# A helical minibinder on a PIN family toxin

The starting design is a 68-residue minibinder that lays its second helix along the target, with its first helix touching one edge of the site. The target is a putative PIN family toxin from an Oxalobacter toxin-antitoxin system.

Target sequence: MNAELAVFDTNVCLDLFVFHDPVAAVLLKAIHENTIMAITREDCRAEWCRVLDYPKLALSDTQKRQSKRQFDQFIHLVDPPKRDYRFLPLCSDPDDQKFLEAAYDSHATYLFTKDKALLKLARKNKKKAGFNIIAPGQWKTEPE

Starting binder: MNVKDLTDEQVEAGIKILQAIKAELEPLMEAGDEEAEALYAIVDTANNKLMKEEFDRFGKEIMREIRR

Predicted starting complex, target first:
């Protein structure tokens, strides 16, 4: 099985597990079918847990438990050794840097994000760090 | 319906109204009222679409507040 490793930022995780966005559903199917192996780092998972408690989401306790269960069922917690970050671009928002680090340290193929500041780094990041920063709607399966 | 055509104020007001309706329906749904359960599903779906739009528009500010 040759699943491609991917990290998902918090907003894409909301699309997957809370909002059930149809575009994100393509990625959830890919995770279920082992085309993509989804991974996270503990600090990224901690942010996910905090966002579920955001009062404006107004999630019931049942909805929170379901979303947490789905995240933990499909997203694998990893603790990869740190690599040399000299080659990793700096995000203008330092709170997003953990997603770049998680993808880089894990040798992931993708960081899925909707954040335009991260997406603007995609060409530099691919050249220097070797992985793809893409929006969920940009993902496609192509024959090799 | 294209939620992208709504103003910021309309998105916020819609979320507020839909969440209030959800809160009214929850005890009826938990008591087994099938009509309340069906209406809750419709209202919850609409709320999810508006919440997604709010995060698409204001996600940076929302995440900064959550991270504090």
């Amino acid at each position: 099985m040759n699943a491609e490793l991917a990290v998902f930022d918090t907003n894409v995780c909301l699309d997957l597990f809370v909002f059930h966005d149809p575009v994100a559903a393509v990625l959830l199917k890919a995770i279920h079918e082992n085309t993509i192996m989804a991974i996270t780092r503990e600090d990224c998972r901690a942010e996910w847990c905090r966002v579920l408690d955001y009062p404006k989401l107004a999630l019931s306790d049942t909805q929170k438990r379901q979303s947490k269960r789905q995240f933990d069922q499909f997203i694998h917690l990893v603790d990869p050794p740190k690599r040399d970050y000299r080659f990793l671009p700096l995000c203008s928002d330092p709170d997003d840097q953990k997603f770049l680090e998680a993808a880089y340290d894990s040798h992931a193929t993708y960081l899925f994000t909707k954040d335009k500041a991260l997406l603007k780094l995609a060409r530099k990041n691919k050249k220097k760090a070797g992985f793809n920063i893409i929006a969920p709607g940009q993902w496609k399966t192509e024959p090799e | 319906m294209n939620v992208k055509d709504l103003t910021d104020e309309q998105v916020e007001a819609g979320i507020k109204i839909l969440q209030a309706i959800k809160a009214e329906l929850e005890p009826l749904m938990e008591a087994g009222d099938e009509e309340a359960e069906a209406l809750y599903a419709i209202v919850d779906t609409a709320n999810n679409k508006l919440m997604k739009e709010e995060f698409d528009r204001f996600g940076k500010e929302i995440m900064r507040e959550i991270r504090r």

The binder's M51, F55, I62 and I66 cover a largely hydrophobic patch that includes target L14, F19, V51, Y54 and L57. Around it, binder residues such as K52, D56 and R67 form salt bridges.

All structures and outcomes here are computed predictions, not measurements of binding. Each variant mutates the binder that is then the running best, beginning with the starting design.

## Polar contacts around the hydrophobic patch

Q: Binder Q19 hydrogen-bonds to the target's K56 backbone and rests against A58, while G59 grazes target N11. Would Q19E+G59H tighten or loosen the predicted grip?

A: Loosen it greatly, and no reliable binding pose emerges. Histidine may crowd target N11, or glutamate may suit the K56 backbone poorly, but the two effects cannot be separated.

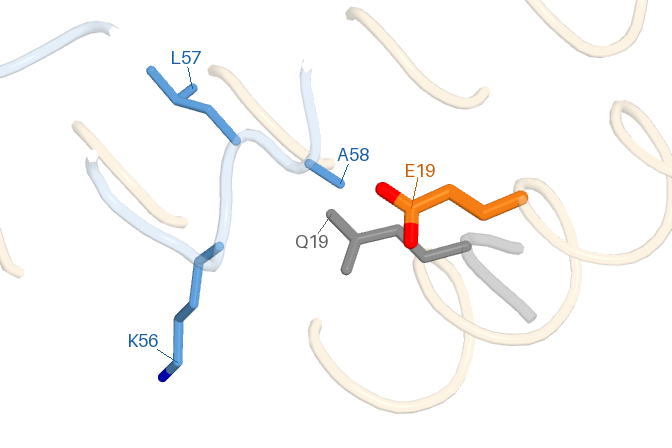
Q19E beside target K56, L57 and A58, with the old side chain gray, the new one orange and target residues blue. In every panel, a dashed line is a polar contact in that particular model; the text goes by what most predictions agree on, which may be fewer bonds.

Q: Binder N48 and K52 both touch target F19, and K52 forms a salt bridge with target D21. How should N48M+K52N rank against the running best in predicted binding?

A: About level, so it is not kept. M48 contacts target V18 and F19, while N52 keeps F19 and hydrogen-bonds to D21. The added packing may offset the lost salt bridge.

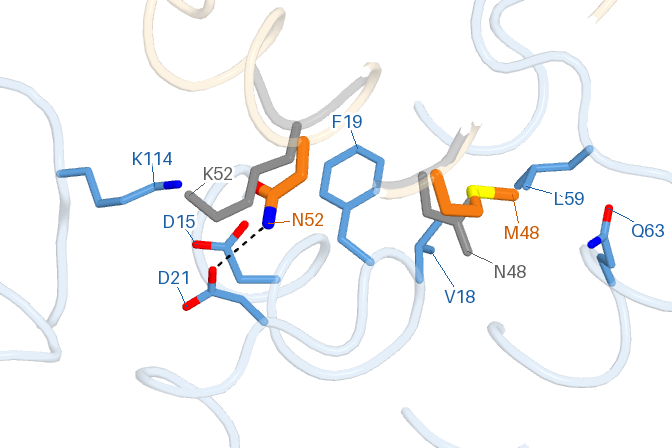
N48M+K52N near target V18, F19, D21 and K114.

Q: Binder G59 only brushes target N11. Does G59S cost any predicted binding?

A: No, binding holds in the model, and the running best is unchanged. Serine also just brushes N11, suggesting there is room for a small side chain. Elsewhere, binder I66 gains a backbone hydrogen bond to target R50, and binder K52 loses its bridge to D21.

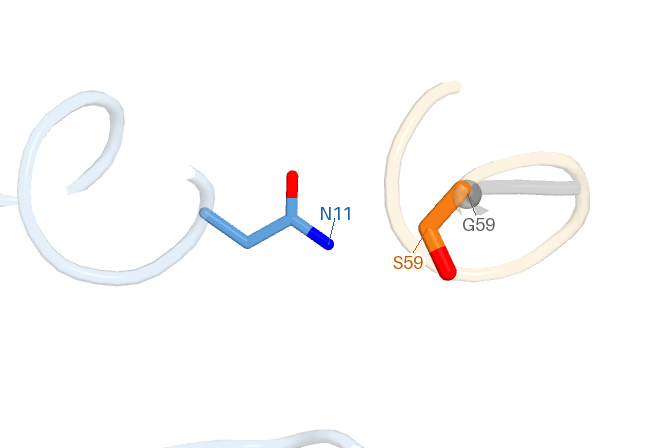
G59S beside target N11.

Q: Binder Q19 meets target K56 and A58, and G59 lies by target N11. Binder K52 contacts target F19 and D21, close to the positive K114. Would Q19R+K52S+G59S tighten or loosen the modelled grip?

A: Tighten it, and all three mutations carry forward. R19 keeps the bond to the target's K56 backbone, S52 hydrogen-bonds to target D15 and K114, and S59 to N11. Binder N48 and the F55 backbone also gain hydrogen bonds. Replacing repulsion from K114 with a hydrogen bond plausibly helps, though no mutation can take sole credit.

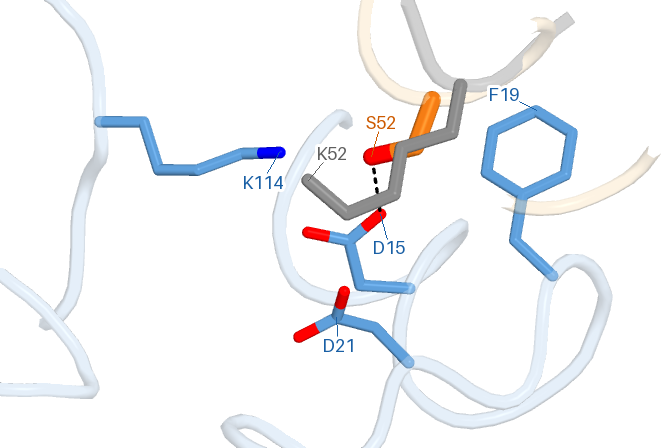
K52S among target D15, F19, D21 and K114.

Q: Binder E65 lies against target Y54 and hydrogen-bonds to it. Where should E65R rank in predicted binding?

A: Level with the running best, which stays. Arginine hardly reaches Y54, and binder N48 loses its hydrogen bond to the target's F19 backbone. The glutamate's contact therefore seems dispensable.

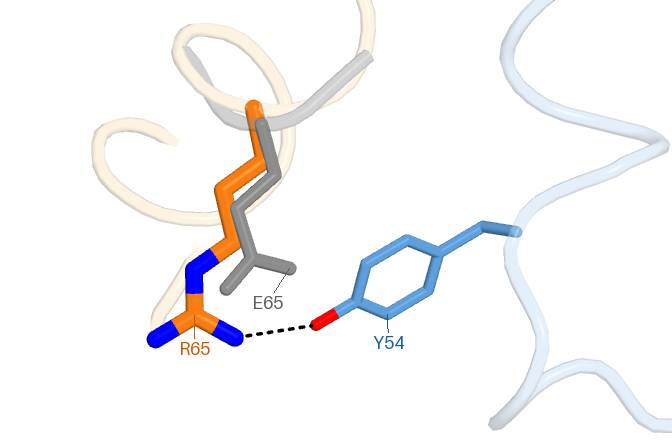
E65R beside target Y54.

Q: Binder N48 hydrogen-bonds to the target's F19 backbone, S52 to target D15 and K114, and S59 to target N11. Does N48V+S52Y+S59Q cost any computed binding?

A: Yes, a great deal, and the variant is dropped. It has no dependable pose. Larger side chains at 52 and 59 may not fit where the serines do.

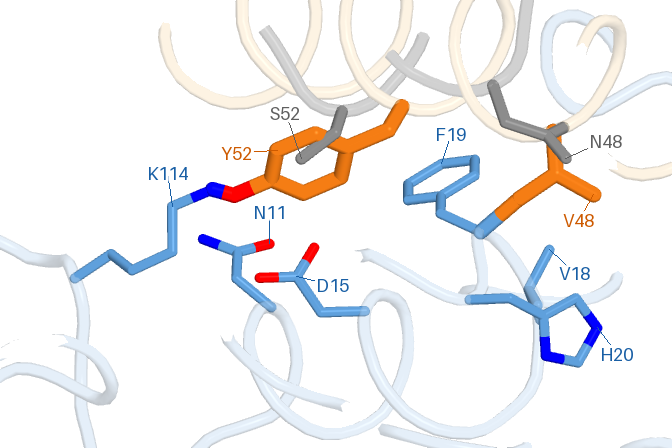
N48V+S52Y near target D15, F19 and K114.

## The hydrophobic patch and its flanks

Q: Binder F55 sits among target L14, F19, Y54 and L57. Binder D56 forms a salt bridge with target K114, as R67 does with target E47 and D95. Would F55L+D56T+R67V tighten or loosen the predicted grip?

A: Loosen it, so the running best stands. L55 touches the same hydrophobic partners, but T56 trades the K114 salt bridge for a hydrogen bond, and V67 merely skims target R50. Binder S59 and E65 also lose contacts. Lost polar interactions seem a likelier cause than the leucine.

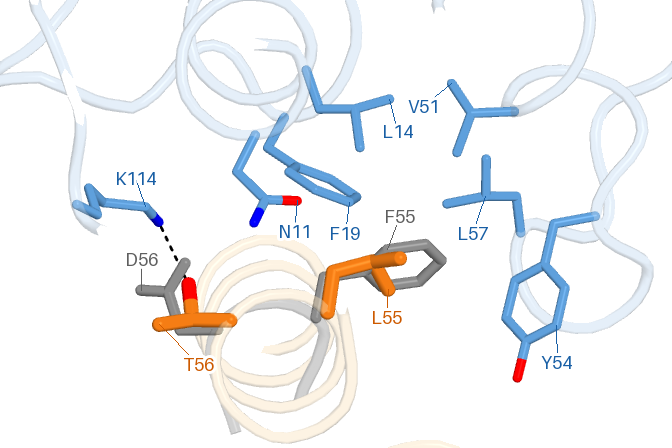
F55L+D56T with target L14, F19, Y54, L57 and K114.

Q: Binder A31 makes no lasting target contact, while F55 fills the patch and bonds through its backbone to target N11. How should A31K+F55V rank in predicted binding?

A: Above the running best, which it replaces. K31 makes no lasting contact either, V55 retains only target L14 and F19, and binder E65 loses its hydrogen bond to Y54. The contacts do not explain the gain, and neither mutation is tested alone.

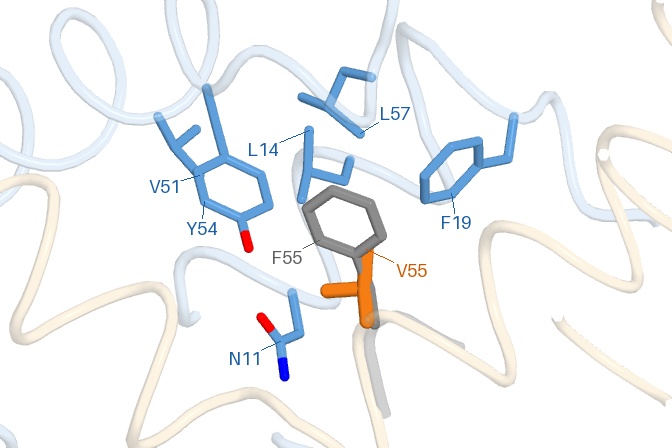
F55V among target L14, F19, Y54 and L57.

Q: Binder R19 bonds to the target's K56 backbone, and M63 nestles against target T10, E47 and V51. Does R19W+M63I cost any modelled binding?

A: Yes, much is lost, and the variant is set aside without a credible pose. Tryptophan may not reproduce arginine's backbone bond, or branched isoleucine may fit worse than flexible methionine.

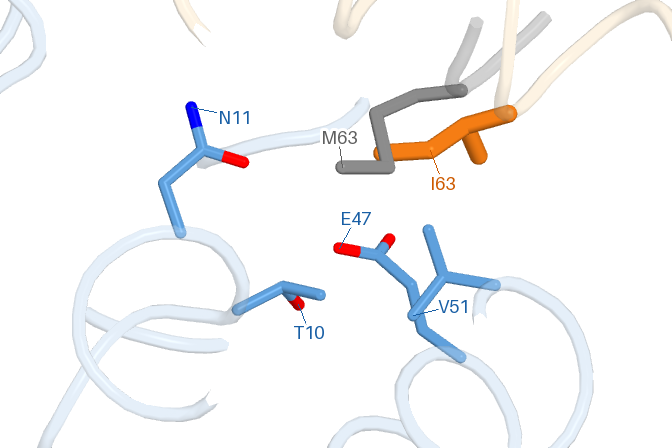
M63I near target T10, N11, E47 and V51.

Q: Binder M51 touches target F19 and L57, and V55 touches target L14 and F19. Would M51R+V55W tighten or loosen the predicted grip?

A: Loosen it sharply, so neither mutation is kept. W55 spreads across the patch and hydrogen-bonds to target N11. R51 keeps F19 but swaps packing against L57 for a bond to its backbone, while binder R19 loses target K56 and M63 loses T10. Charge at 51 or bulk at 55 may unsettle neighboring contacts.

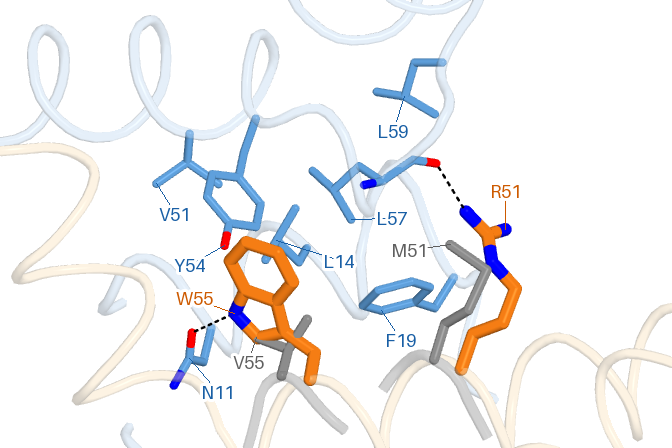
M51R+V55W with target N11, L14, F19, Y54 and L57.

Q: Binder R19 holds the target's K56 backbone, while N48 and I62 rest on target F19 and Y54, respectively. Where should R19A+N48Y+I62V rank in computed binding?

A: Far below the running best, with no trustworthy pose. Alanine cannot make arginine's side-chain bond, valine shortens the reach toward Y54, and tyrosine may crowd F19. Any of these could contribute.

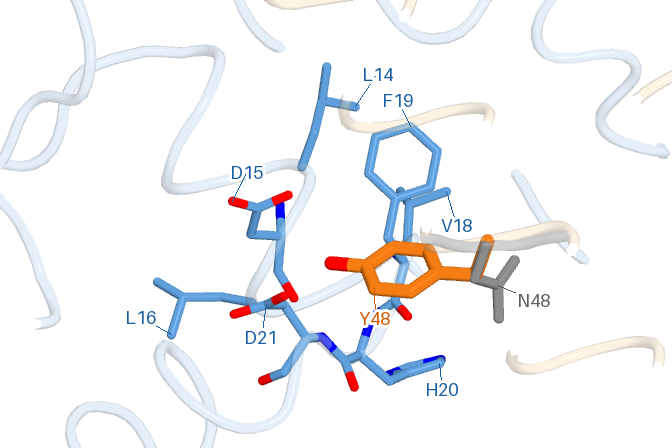
N48Y near target V18, F19 and H20, with the variant laid onto the earlier design's pose.

## The end of the second helix

Q: Binder E53 has no consistent target partner. M63 contacts target T10, E47 and V51, and I66 contacts target R50, V51 and Y54. Does E53P+M63I+I66E cost any predicted binding?

A: Yes, the loss is large, and the running best stays. The variant cannot be placed reliably. Proline may disrupt the helix, and glutamate would bring charge to a largely hydrophobic contact.

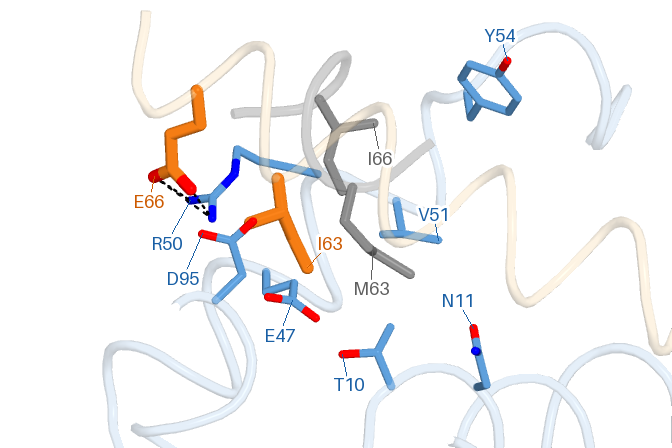
M63I+I66E near target T10, E47, R50, V51 and Y54.

Q: Binder N48 touches target F19, I66 lies against target R50, V51 and Y54, and R67 pairs with target E47 and D95. Would N48I+I66V+R67Q tighten or loosen the modelled grip?

A: Loosen it greatly, and the variant is discarded with no convincing pose. Reduced packing at 66 and lost salt bridges at 67 may add up, though N48I could also matter.

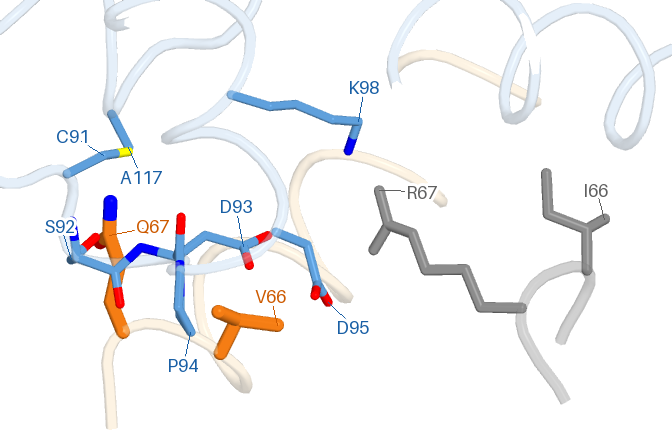
I66V+R67Q near target D93, D95 and K98, with the variant laid onto the earlier design's pose.

Q: Binder R67 forms salt bridges with target E47 and D95, near the target's positive R50 and K98. How should R67Y rank in predicted binding?

A: Above the running best, and it carries forward. Y67 hydrogen-bonds to target E47 and lies against E47 and R50. A neutral ring probably suits this mixed-charge surface by supplying packing and a polar bond without repulsion. Neutrality alone may not suffice, since the earlier valine scarcely reaches the target.

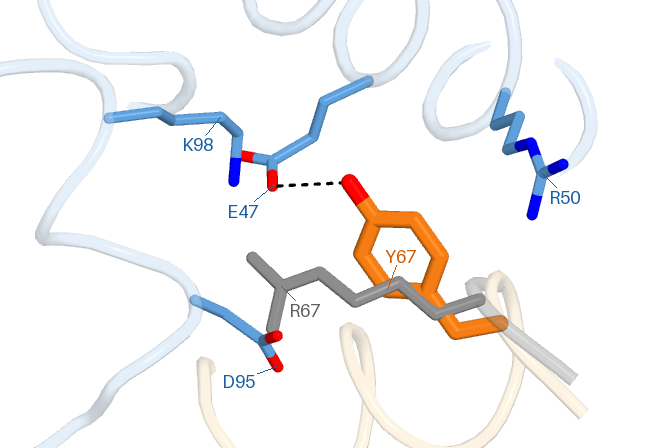
R67Y among target E47, R50, D95 and K98.

## The middle of the second helix

Q: Binder M51 contacts target F19 and L57. Does M51K cost any computed binding?

A: Yes, a great deal, so methionine stays. K51 keeps F19 but loses L57, and binder R19 loses its bonds to the target's K56 and L57 backbone. This single mutation suggests that positive charge suits the spot poorly, consistent with the variant containing M51R.

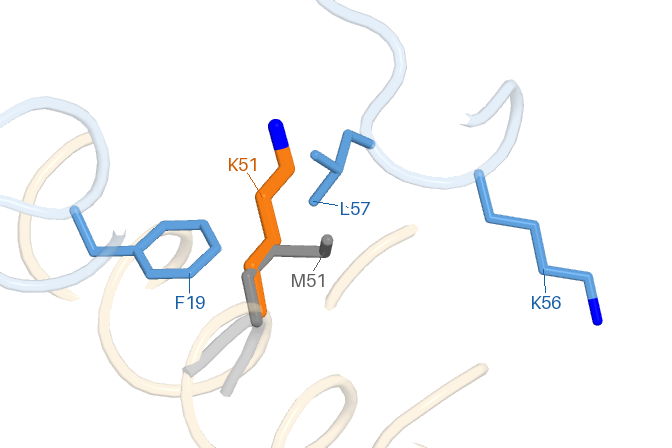
M51K beside target F19, K56 and L57.

Q: Binder N48 touches target F19 and bonds to its backbone, while E54 and K60 only graze target K56 and D93, respectively. Would N48R+E54R+K60P tighten or loosen the predicted grip?

A: Loosen it severely, and the variant is not kept. The binder adopts a different pose, with R48 pairing with target D72, R54 meeting target N34, M37 and H76, and P60 making no lasting contact. Proline may distort the binding helix, though the arginines could share responsibility.

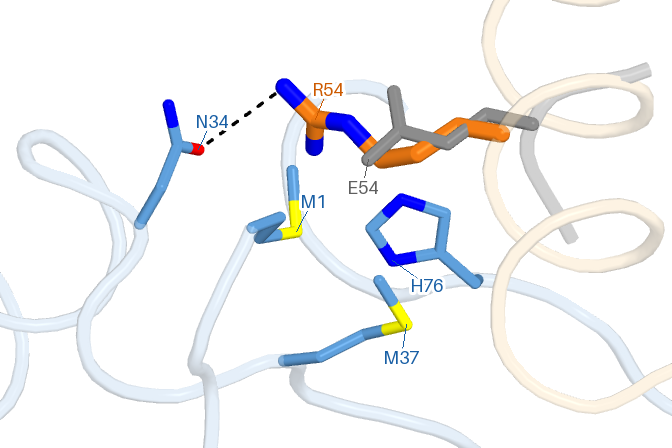
E54R near target N34, M37 and H76, with the old binder laid onto the new pose.

## The whole interface

The overall best design carries Q19R+A31K+K52S+F55V+G59S+R67Y. It ranks far above the start in predicted binding, and its interface is modelled with confidence.

Final binder: MNVKDLTDEQVEAGIKILRAIKAELEPLMEKGDEEAEALYAIVDTANNKLMSEEVDRFSKEIMREIYR

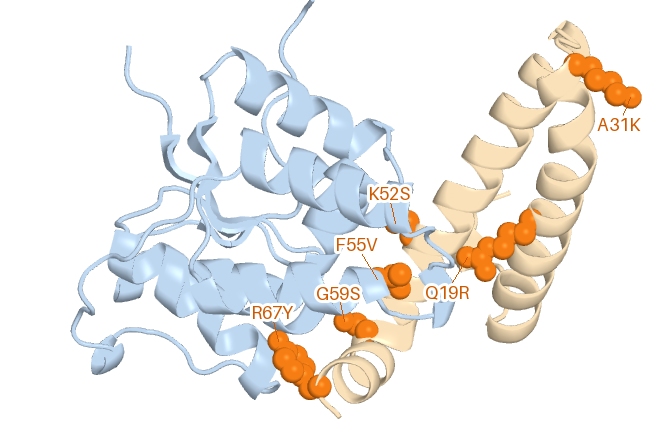
The final complex, with the target pale blue, the binder pale orange and side chains that differ from the start as orange spheres.

The predictions favor a hydrophobic stripe on the binder's second helix: M51 against target F19 and L57, V55 against L14 and F19, and I62 and I66 around Y54, with binder M63 beside target E47. Valine is enough at 55, where wider contact does not guarantee a better rank.

Around that stripe, they favor a hydrogen-bond donor at 19 for the target's K56 and L57 backbone, N48 against target F19, and small polar side chains at 52 and 59. They also favor an acid at 56 facing target K114, and tyrosine at 67 against target E47 and R50. The evidence is most direct at 51 and 67, since most other preferences rest on combined mutations. The predictions disfavor positive charge at 51 and, more tentatively, bulk at 52 or 59, isoleucine at 63, a smaller or charged residue at 66, and proline within the binding helix.